The surface this nanobody covers is a patch of helices, where aromatic side chains lie among charged and polar ones. It belongs to a DUF732 domain-containing protein from Mycobacterium asiaticum, and the sequence shown may be a single domain of that protein.

Target sequence: MTLQDHNYTKWLSESGVNYQGRVSTQWMIDQAHTTCSMLDQDPTPATYQATMARLVGGPGNFTQQEAKSTVYAAIQTYCHNHISLVFG

Starting nanobody: DVQLQASGGGSVQAGGSLRLSCVASQNILLFFSLGWYRQVPGSQRERVALIKVFSSEYAGSVEGRFTISRDNAKNSIYLQMNNLKPEDSAVYYCRAKNFGTYWGQGTQVTVSS

In silico complex, binder last:
């Protein structure tokens, strides 16, 4: 795991996202890159909502709150230039 | 390096209110959490309130009376303290946590009966 990947897992644990037992850490990292790729291609509020909705409907059985915290951690770690979409 | 500047302490009679402020030298969105702790002489610091990006937590002794909030544009957090009691008297410290832990200097709160 890279330093960025370690930072991502720290963001997840500190945000109360307890994904272990549901999905792997590598799956979480892969989803973070998918989140950033989606926002790189289309940095809009609609795409931001879709990044969260995709996690709620996915194999981790994430709550809306968990998906929100997960996407925030991904943006902070791997694509911080999109952080304004979280609050805008 | 992270610097935290706390202010807003003072003396007030029981039942009164105070508002504490803490200004960070960095964007507060970079922290996992920010919060307020308090300490009386001879005791350990105790957590009073914690704010994360999407949630807040309170010590049971202050819940319903204190409200933590944030202003991202001003890189600040606040503690609104209502219905103050003498047992709330302490030095209050703000704390920020990311991959390290950072403390502000204390601000004295004194509640007289």
């Amino acid at each position: 795991m890279t330093l960025q990947d370690h930072n991502y897992t720290k963001w997840l644990s500190e945000s109360g996202v307890n994904y272990q037992g549901r999905v792997s850490t590598q799956w979480m990292i892969d989803q973070a890159h998918t989140t950033c790729s989606m926002l790189d291609q289309d940095p809009t509020p609609a795409t931001y909502q879709a990044t969260m909705a995709r996690l709620v409907g996915g194999p981790g059985n994430f709550t809306q709150q968990e998906a929100k915290s997960t996407v925030y951690a991904a943006i902070q770690t791997y694509c911080h230039n999109h952080i304004s979409l979280v609050f805008g | 390096d992270v610097q935290l500047q706390a202010s807003g302490g003072g003396s007030v009679q029981a039942g009164g209110s105070l508002r504490l402020s803490c200004v960070a030298s960095q964007n507060i969105l970079l922290f996992f959490s920010l919060g307020w702790y308090r300490q009386v002489p001879g005791s350990q610091r105790e957590r009073v309130a914690l704010i994360k990006v999407f949630s807040s937590e309170y010590a049971g002794s202050v819940e319903g009376r204190f409200t933590i909030s944030r202003d991202n544009a001003k890189n600040s957090i606040y503690l609104q303290m209502n219905n103050l009691k003498p047992e709330d008297s302490a030095v209050y410290y703000c704390r920020a946590k990311n991959f390290g832990t950072y403390w502000g200097q204390g601000t004295q709160v004194t509640v007289s009966s």

All structures and effects on binding described here come from prediction, with none measured in a laboratory. Residues are numbered sequentially along each chain, without an antibody numbering scheme. Each candidate is compared with the working design, the best one so far.

## Candidate 1: L30V

Problem: Binder L30, in CDR1, only grazes target W11, Q76 and H80. What does the shorter side chain of L30V do?

Solution: Predicted binding is stronger, and the edit joins the working design. V30 still brushes W11 and Q76 but no longer reaches H80. A compact side chain may fit this margin more easily.

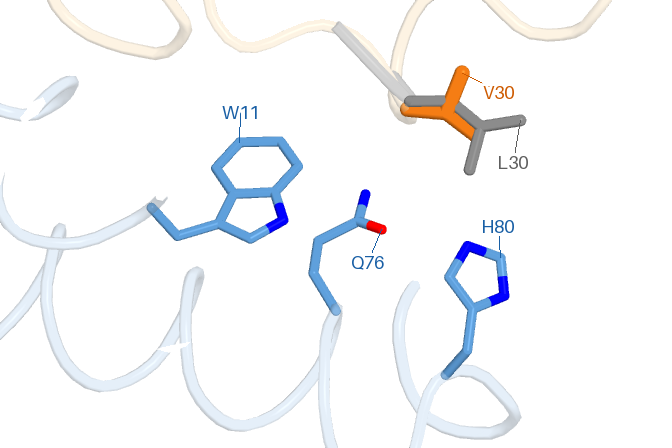
L30V beside target W11, Q76 and H80, with the old side chain gray, the new one orange and target residues blue. Each close-up shows one of several predicted models, with close polar atoms joined by dashes; a bond that most other predictions lack is treated as absent in the text.

## Candidate 2: K52R

Problem: Binder K52, in CDR2, hydrogen-bonds to the backbone of target E14. How does K52R, which preserves the charge, compare?

Solution: Predicted binding is about the same, so K52 stays. R52 makes only glancing contact with E14, which suggests that the hydrogen bond contributes little.

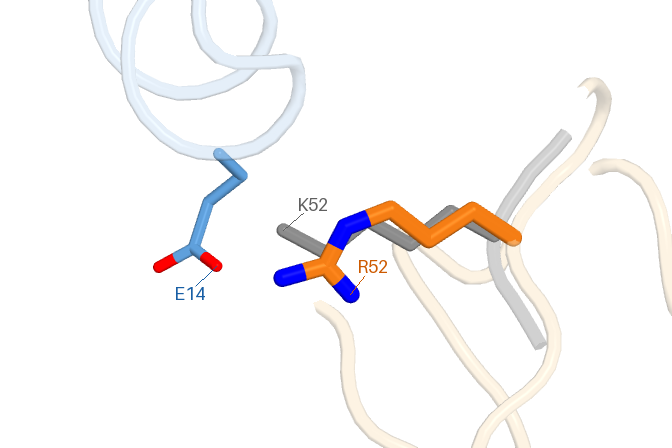
K52R near target E14.

## Candidate 3: V53I

Problem: Binder V53, in CDR2, rests against target Y72 and F87. What happens when V53I adds a carbon?

Solution: The candidate comes out behind in the prediction and is set aside. I53 meets the same rings, so the contacts leave the loss unexplained.

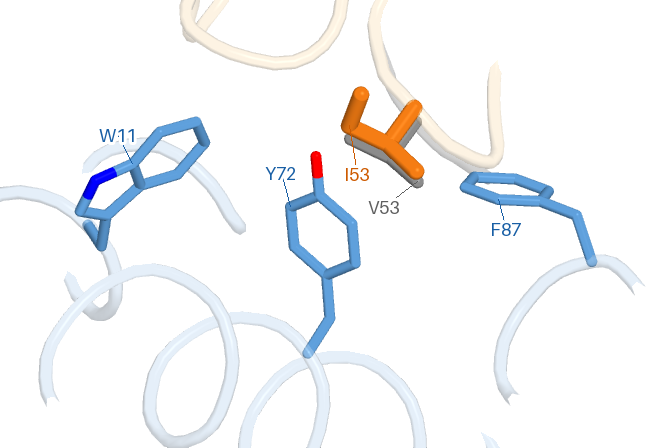
V53I with target W11, Y72 and F87.

## Candidate 4: T101D

Problem: Binder T101, in CDR3, has no lasting contact with the target. Does the negative charge of T101D matter?

Solution: Predicted binding is much weaker, and the binder cannot be placed with confidence. T101 stays. Contacts offer no explanation, though aspartate might disturb the loop's shape or charge balance.

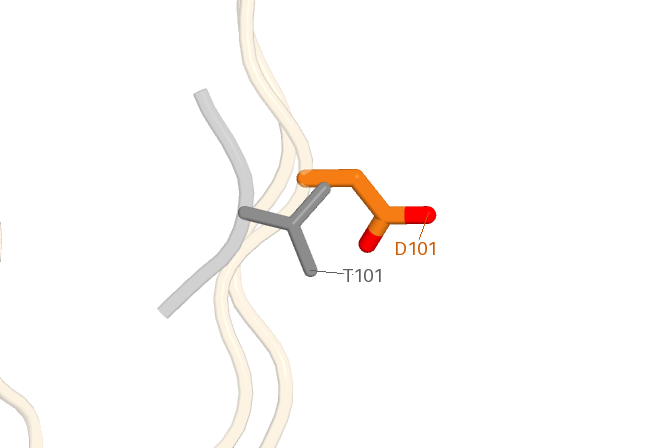
T101D, with no target residue close enough to draw.

## Candidate 5: L29P

Problem: Binder L29, in CDR1, lies against target F87, while its backbone hydrogen-bonds to target Y72 and Q76. What follows from L29P?

Solution: It falls far behind in the prediction, with no reliable pose, and L29 is retained. Proline lacks a backbone NH and restricts the chain's shape, so it probably disrupts those bonds along with the leucine's packing.

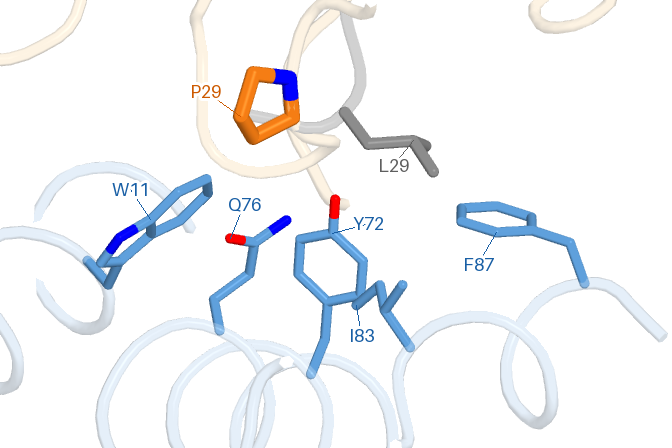
L29P laid onto the earlier design's pose, with target W11, Y72, Q76, I83 and F87.

## Candidate 6: F54N

Problem: Binder F54, in CDR2, nestles against target K68, S69, Y72 and V86. How does a small polar residue, F54N, fare here?

Solution: Much weaker binding is predicted, and the pose becomes uncertain. F54 stays. Asparagine likely cannot cover the nonpolar surface offered by Y72, V86 and the stem of K68.

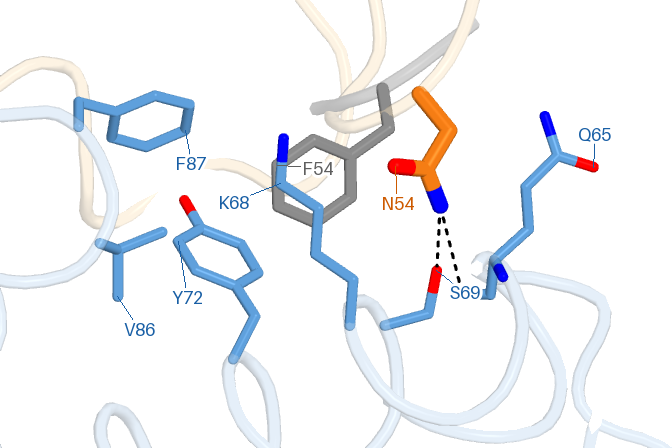
F54N with target Q65, K68, S69, Y72, V86 and F87.

## Candidate 7: K97R

Problem: Binder K97, in CDR3, forms a salt bridge with target E14 while sitting near the like charge of target K10. What does K97R change?

Solution: This candidate comes out ahead in the prediction, and the working design now carries L30V and K97R. R97 keeps both the bridge and the positive neighbor. The contacts do not reveal the cause, but arginine's broader, more diffuse charge may pair better with E14.

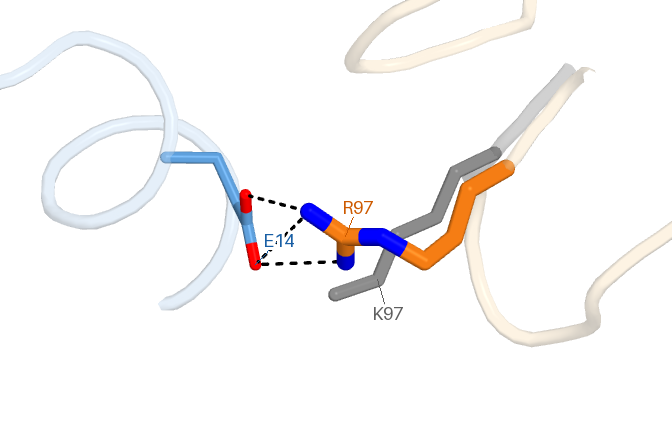
K97R beside target E14.

## Candidate 8: F99G

Problem: Binder F99, in CDR3, leans on target N7 and K10. What is the effect of removing its side chain with F99G?

Solution: Predicted binding is far weaker, with no dependable placement, so F99 remains. Glycine gives up the ring's packing surface and may also loosen the loop.

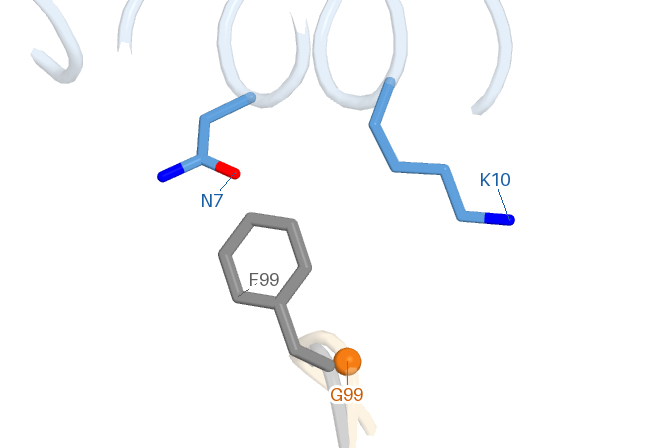
F99G laid onto the earlier design's pose, with target N7 and K10.

## Candidate 9: F32Y

Problem: Binder F32, in CDR1, sits against target K10, W11 and E14. How much difference does the added hydroxyl of F32Y make?

Solution: The candidate lands far behind in the prediction, its position unresolved, and is dropped. The site may be too snug for a hydroxyl, or may bury it without a partner.

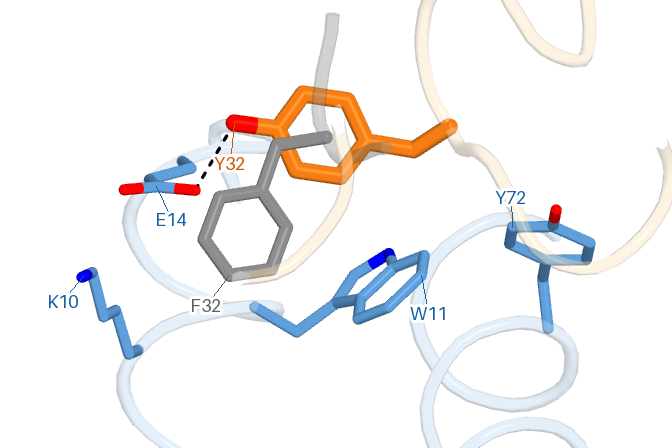
F32Y with target K10, W11, E14 and Y72.

## Candidate 10: V53I

Problem: Binder V53 still rests on target Y72 and F87. What does V53I do now that the working design includes K97R?

Solution: This time predicted binding is stronger, and I53 is carried forward. It touches the same residues, so the contacts do not explain the reversal. The extra carbon's value may depend on the rest of the binder, or the difference may reflect variation between predictions.

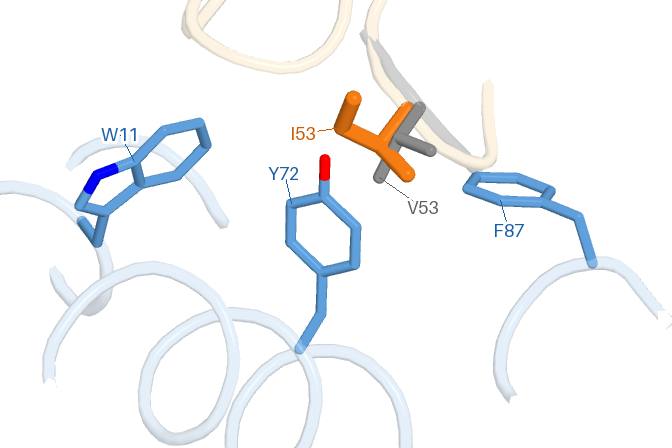
V53I with target W11, Y72 and F87.

## Candidate 11: F32L

Problem: F32L replaces the binder ring lying against target K10, W11 and E14 with a smaller hydrophobic group. How does it compare?

Solution: Predicted binding is much weaker and no trustworthy pose emerges, so F32 stays. Hydrophobicity alone seems insufficient; a flat ring probably fits better beside W11.

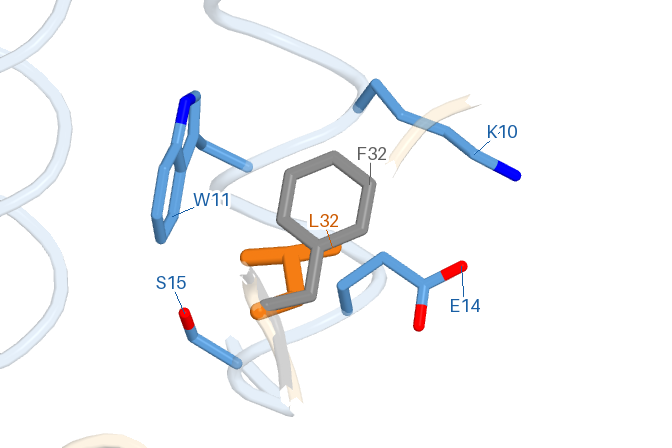
F32L laid onto the earlier design's pose, with target K10, W11, E14 and S15.

## Candidate 12: F32R

Problem: Binder F32 touches target E14 as well as K10 and W11. What does a positive charge, F32R, bring to this mixed site?

Solution: It too comes out far behind in the prediction, without a settled pose, and is discarded. Any attraction to E14 may be outweighed by repulsion from K10 and lost packing. Together, the edits here suggest a need for phenylalanine's shape and nonpolar character.

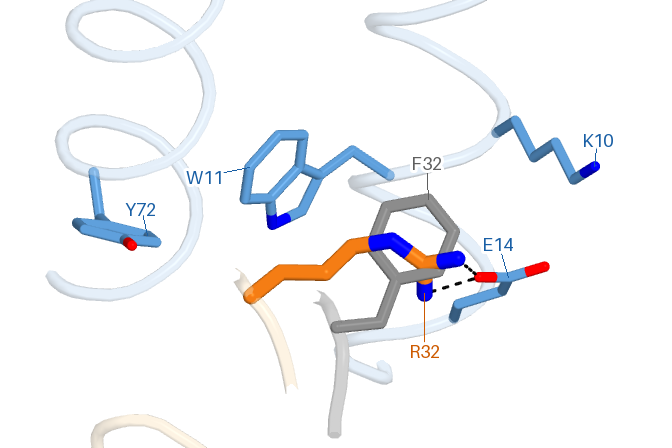
F32R with target K10, W11, E14 and Y72.

## Candidate 13: F99K

Problem: F99K puts a long, charged side chain where the binder's ring meets target N7 and K10. What is the result?

Solution: Far weaker binding is predicted, and the placement is unreliable. F99 is kept. Lysine lacks the ring's broad face and probably repels K10 as well.

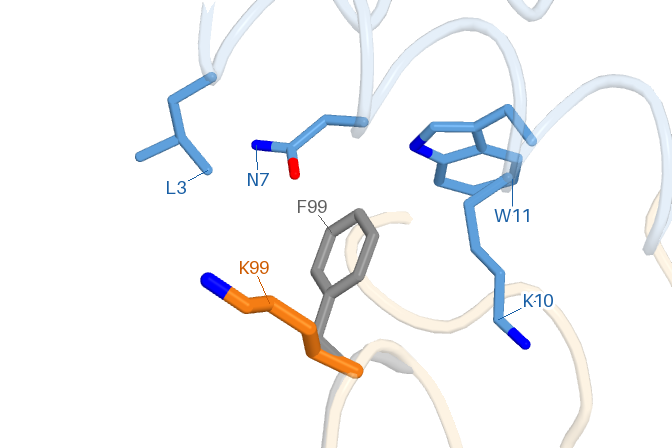
F99K laid onto the earlier design's pose, with target L3, N7, K10 and W11.

## Candidate 14: F99L

Problem: With F99L, the binder position facing target N7 and K10 stays hydrophobic but loses its ring. How does it fare?

Solution: The prediction puts it far behind, so F99 stays. L99 still lies against N7 and K10, but binder F54 loses contact with target S69, hinting at a shifted pose. Since glycine and lysine also lose heavily, the ring itself seems to matter.

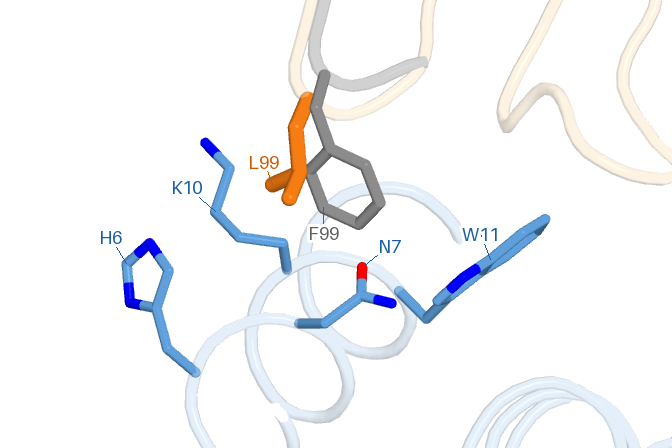
F99L with target H6, N7, K10 and W11.

## Candidate 15: V30L

Problem: Binder V30 lightly touches target W11 and Q76. What does V30L, restoring the original residue, do alongside R97 and I53?

Solution: Predicted binding is weaker, and V30 remains. L30 again grazes H80 as well as W11 and Q76. Agreeing with candidate 1, this suggests that the smaller residue fits better.

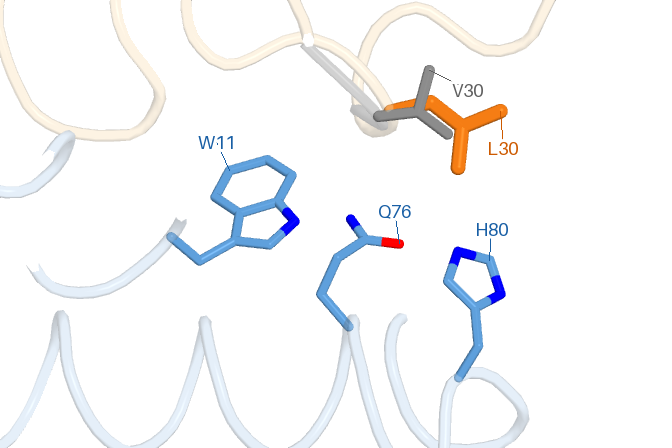
V30L with target W11, Q76 and H80.

## Candidate 16: G100S

Problem: Binder G100, in CDR3, makes no consistent contact with the target. What happens when G100S gives it a small side chain?

Solution: The candidate falls far behind in the prediction, with its pose in doubt, and G100 is retained. Target contacts cannot account for this. Glycine may allow a backbone turn that positions binder R97 and F99.

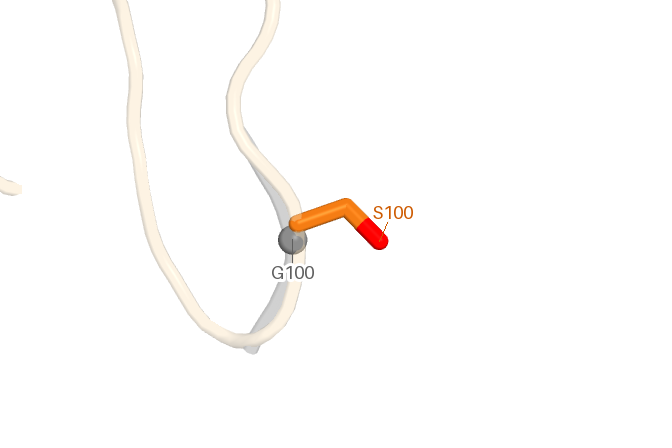
G100S laid onto the earlier design's pose, with no target residue near enough to draw.

## The resulting design

The best design is candidate 10, combining L30V, K97R and V53I. Its predicted binding is much stronger than the starting nanobody's, although the modelled interface is only moderately confident.

Final nanobody: DVQLQASGGGSVQAGGSLRLSCVASQNILVFFSLGWYRQVPGSQRERVALIKIFSSEYAGSVEGRFTISRDNAKNSIYLQMNNLKPEDSAVYYCRARNFGTYWGQGTQVTVSS

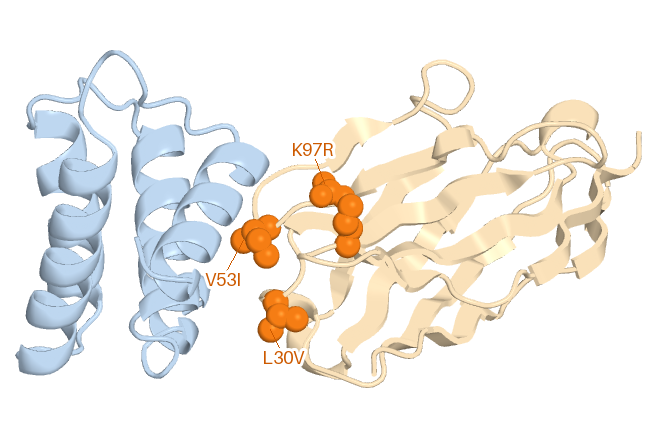
The whole final complex, with the target pale blue, the binder pale orange and side chains that differ from the start as orange spheres.

## What this target wants

The predictions favor phenylalanine at binder positions 32, 54 and 99. F32 covers target K10, W11 and E14; F54 covers K68, S69, Y72 and V86; and F99 covers N7 and K10. Binder L29 supplies packing against target F87 and backbone hydrogen bonds to Y72 and Q76.

Around these, they favor a compact valine at binder position 30 and an arginine at 97 to pair with target E14. Isoleucine at 53, against target Y72 and F87, is preferred only with R97 present. Lysine and arginine serve about equally at 52.

They argue against proline at 29 and against replacing the phenylalanines, even with leucine at 32 or 99 or tyrosine at 32. Binder G100 and T101 are also best left alone, since serine and aspartate, respectively, greatly weaken predicted binding even though neither original residue steadily touches the target.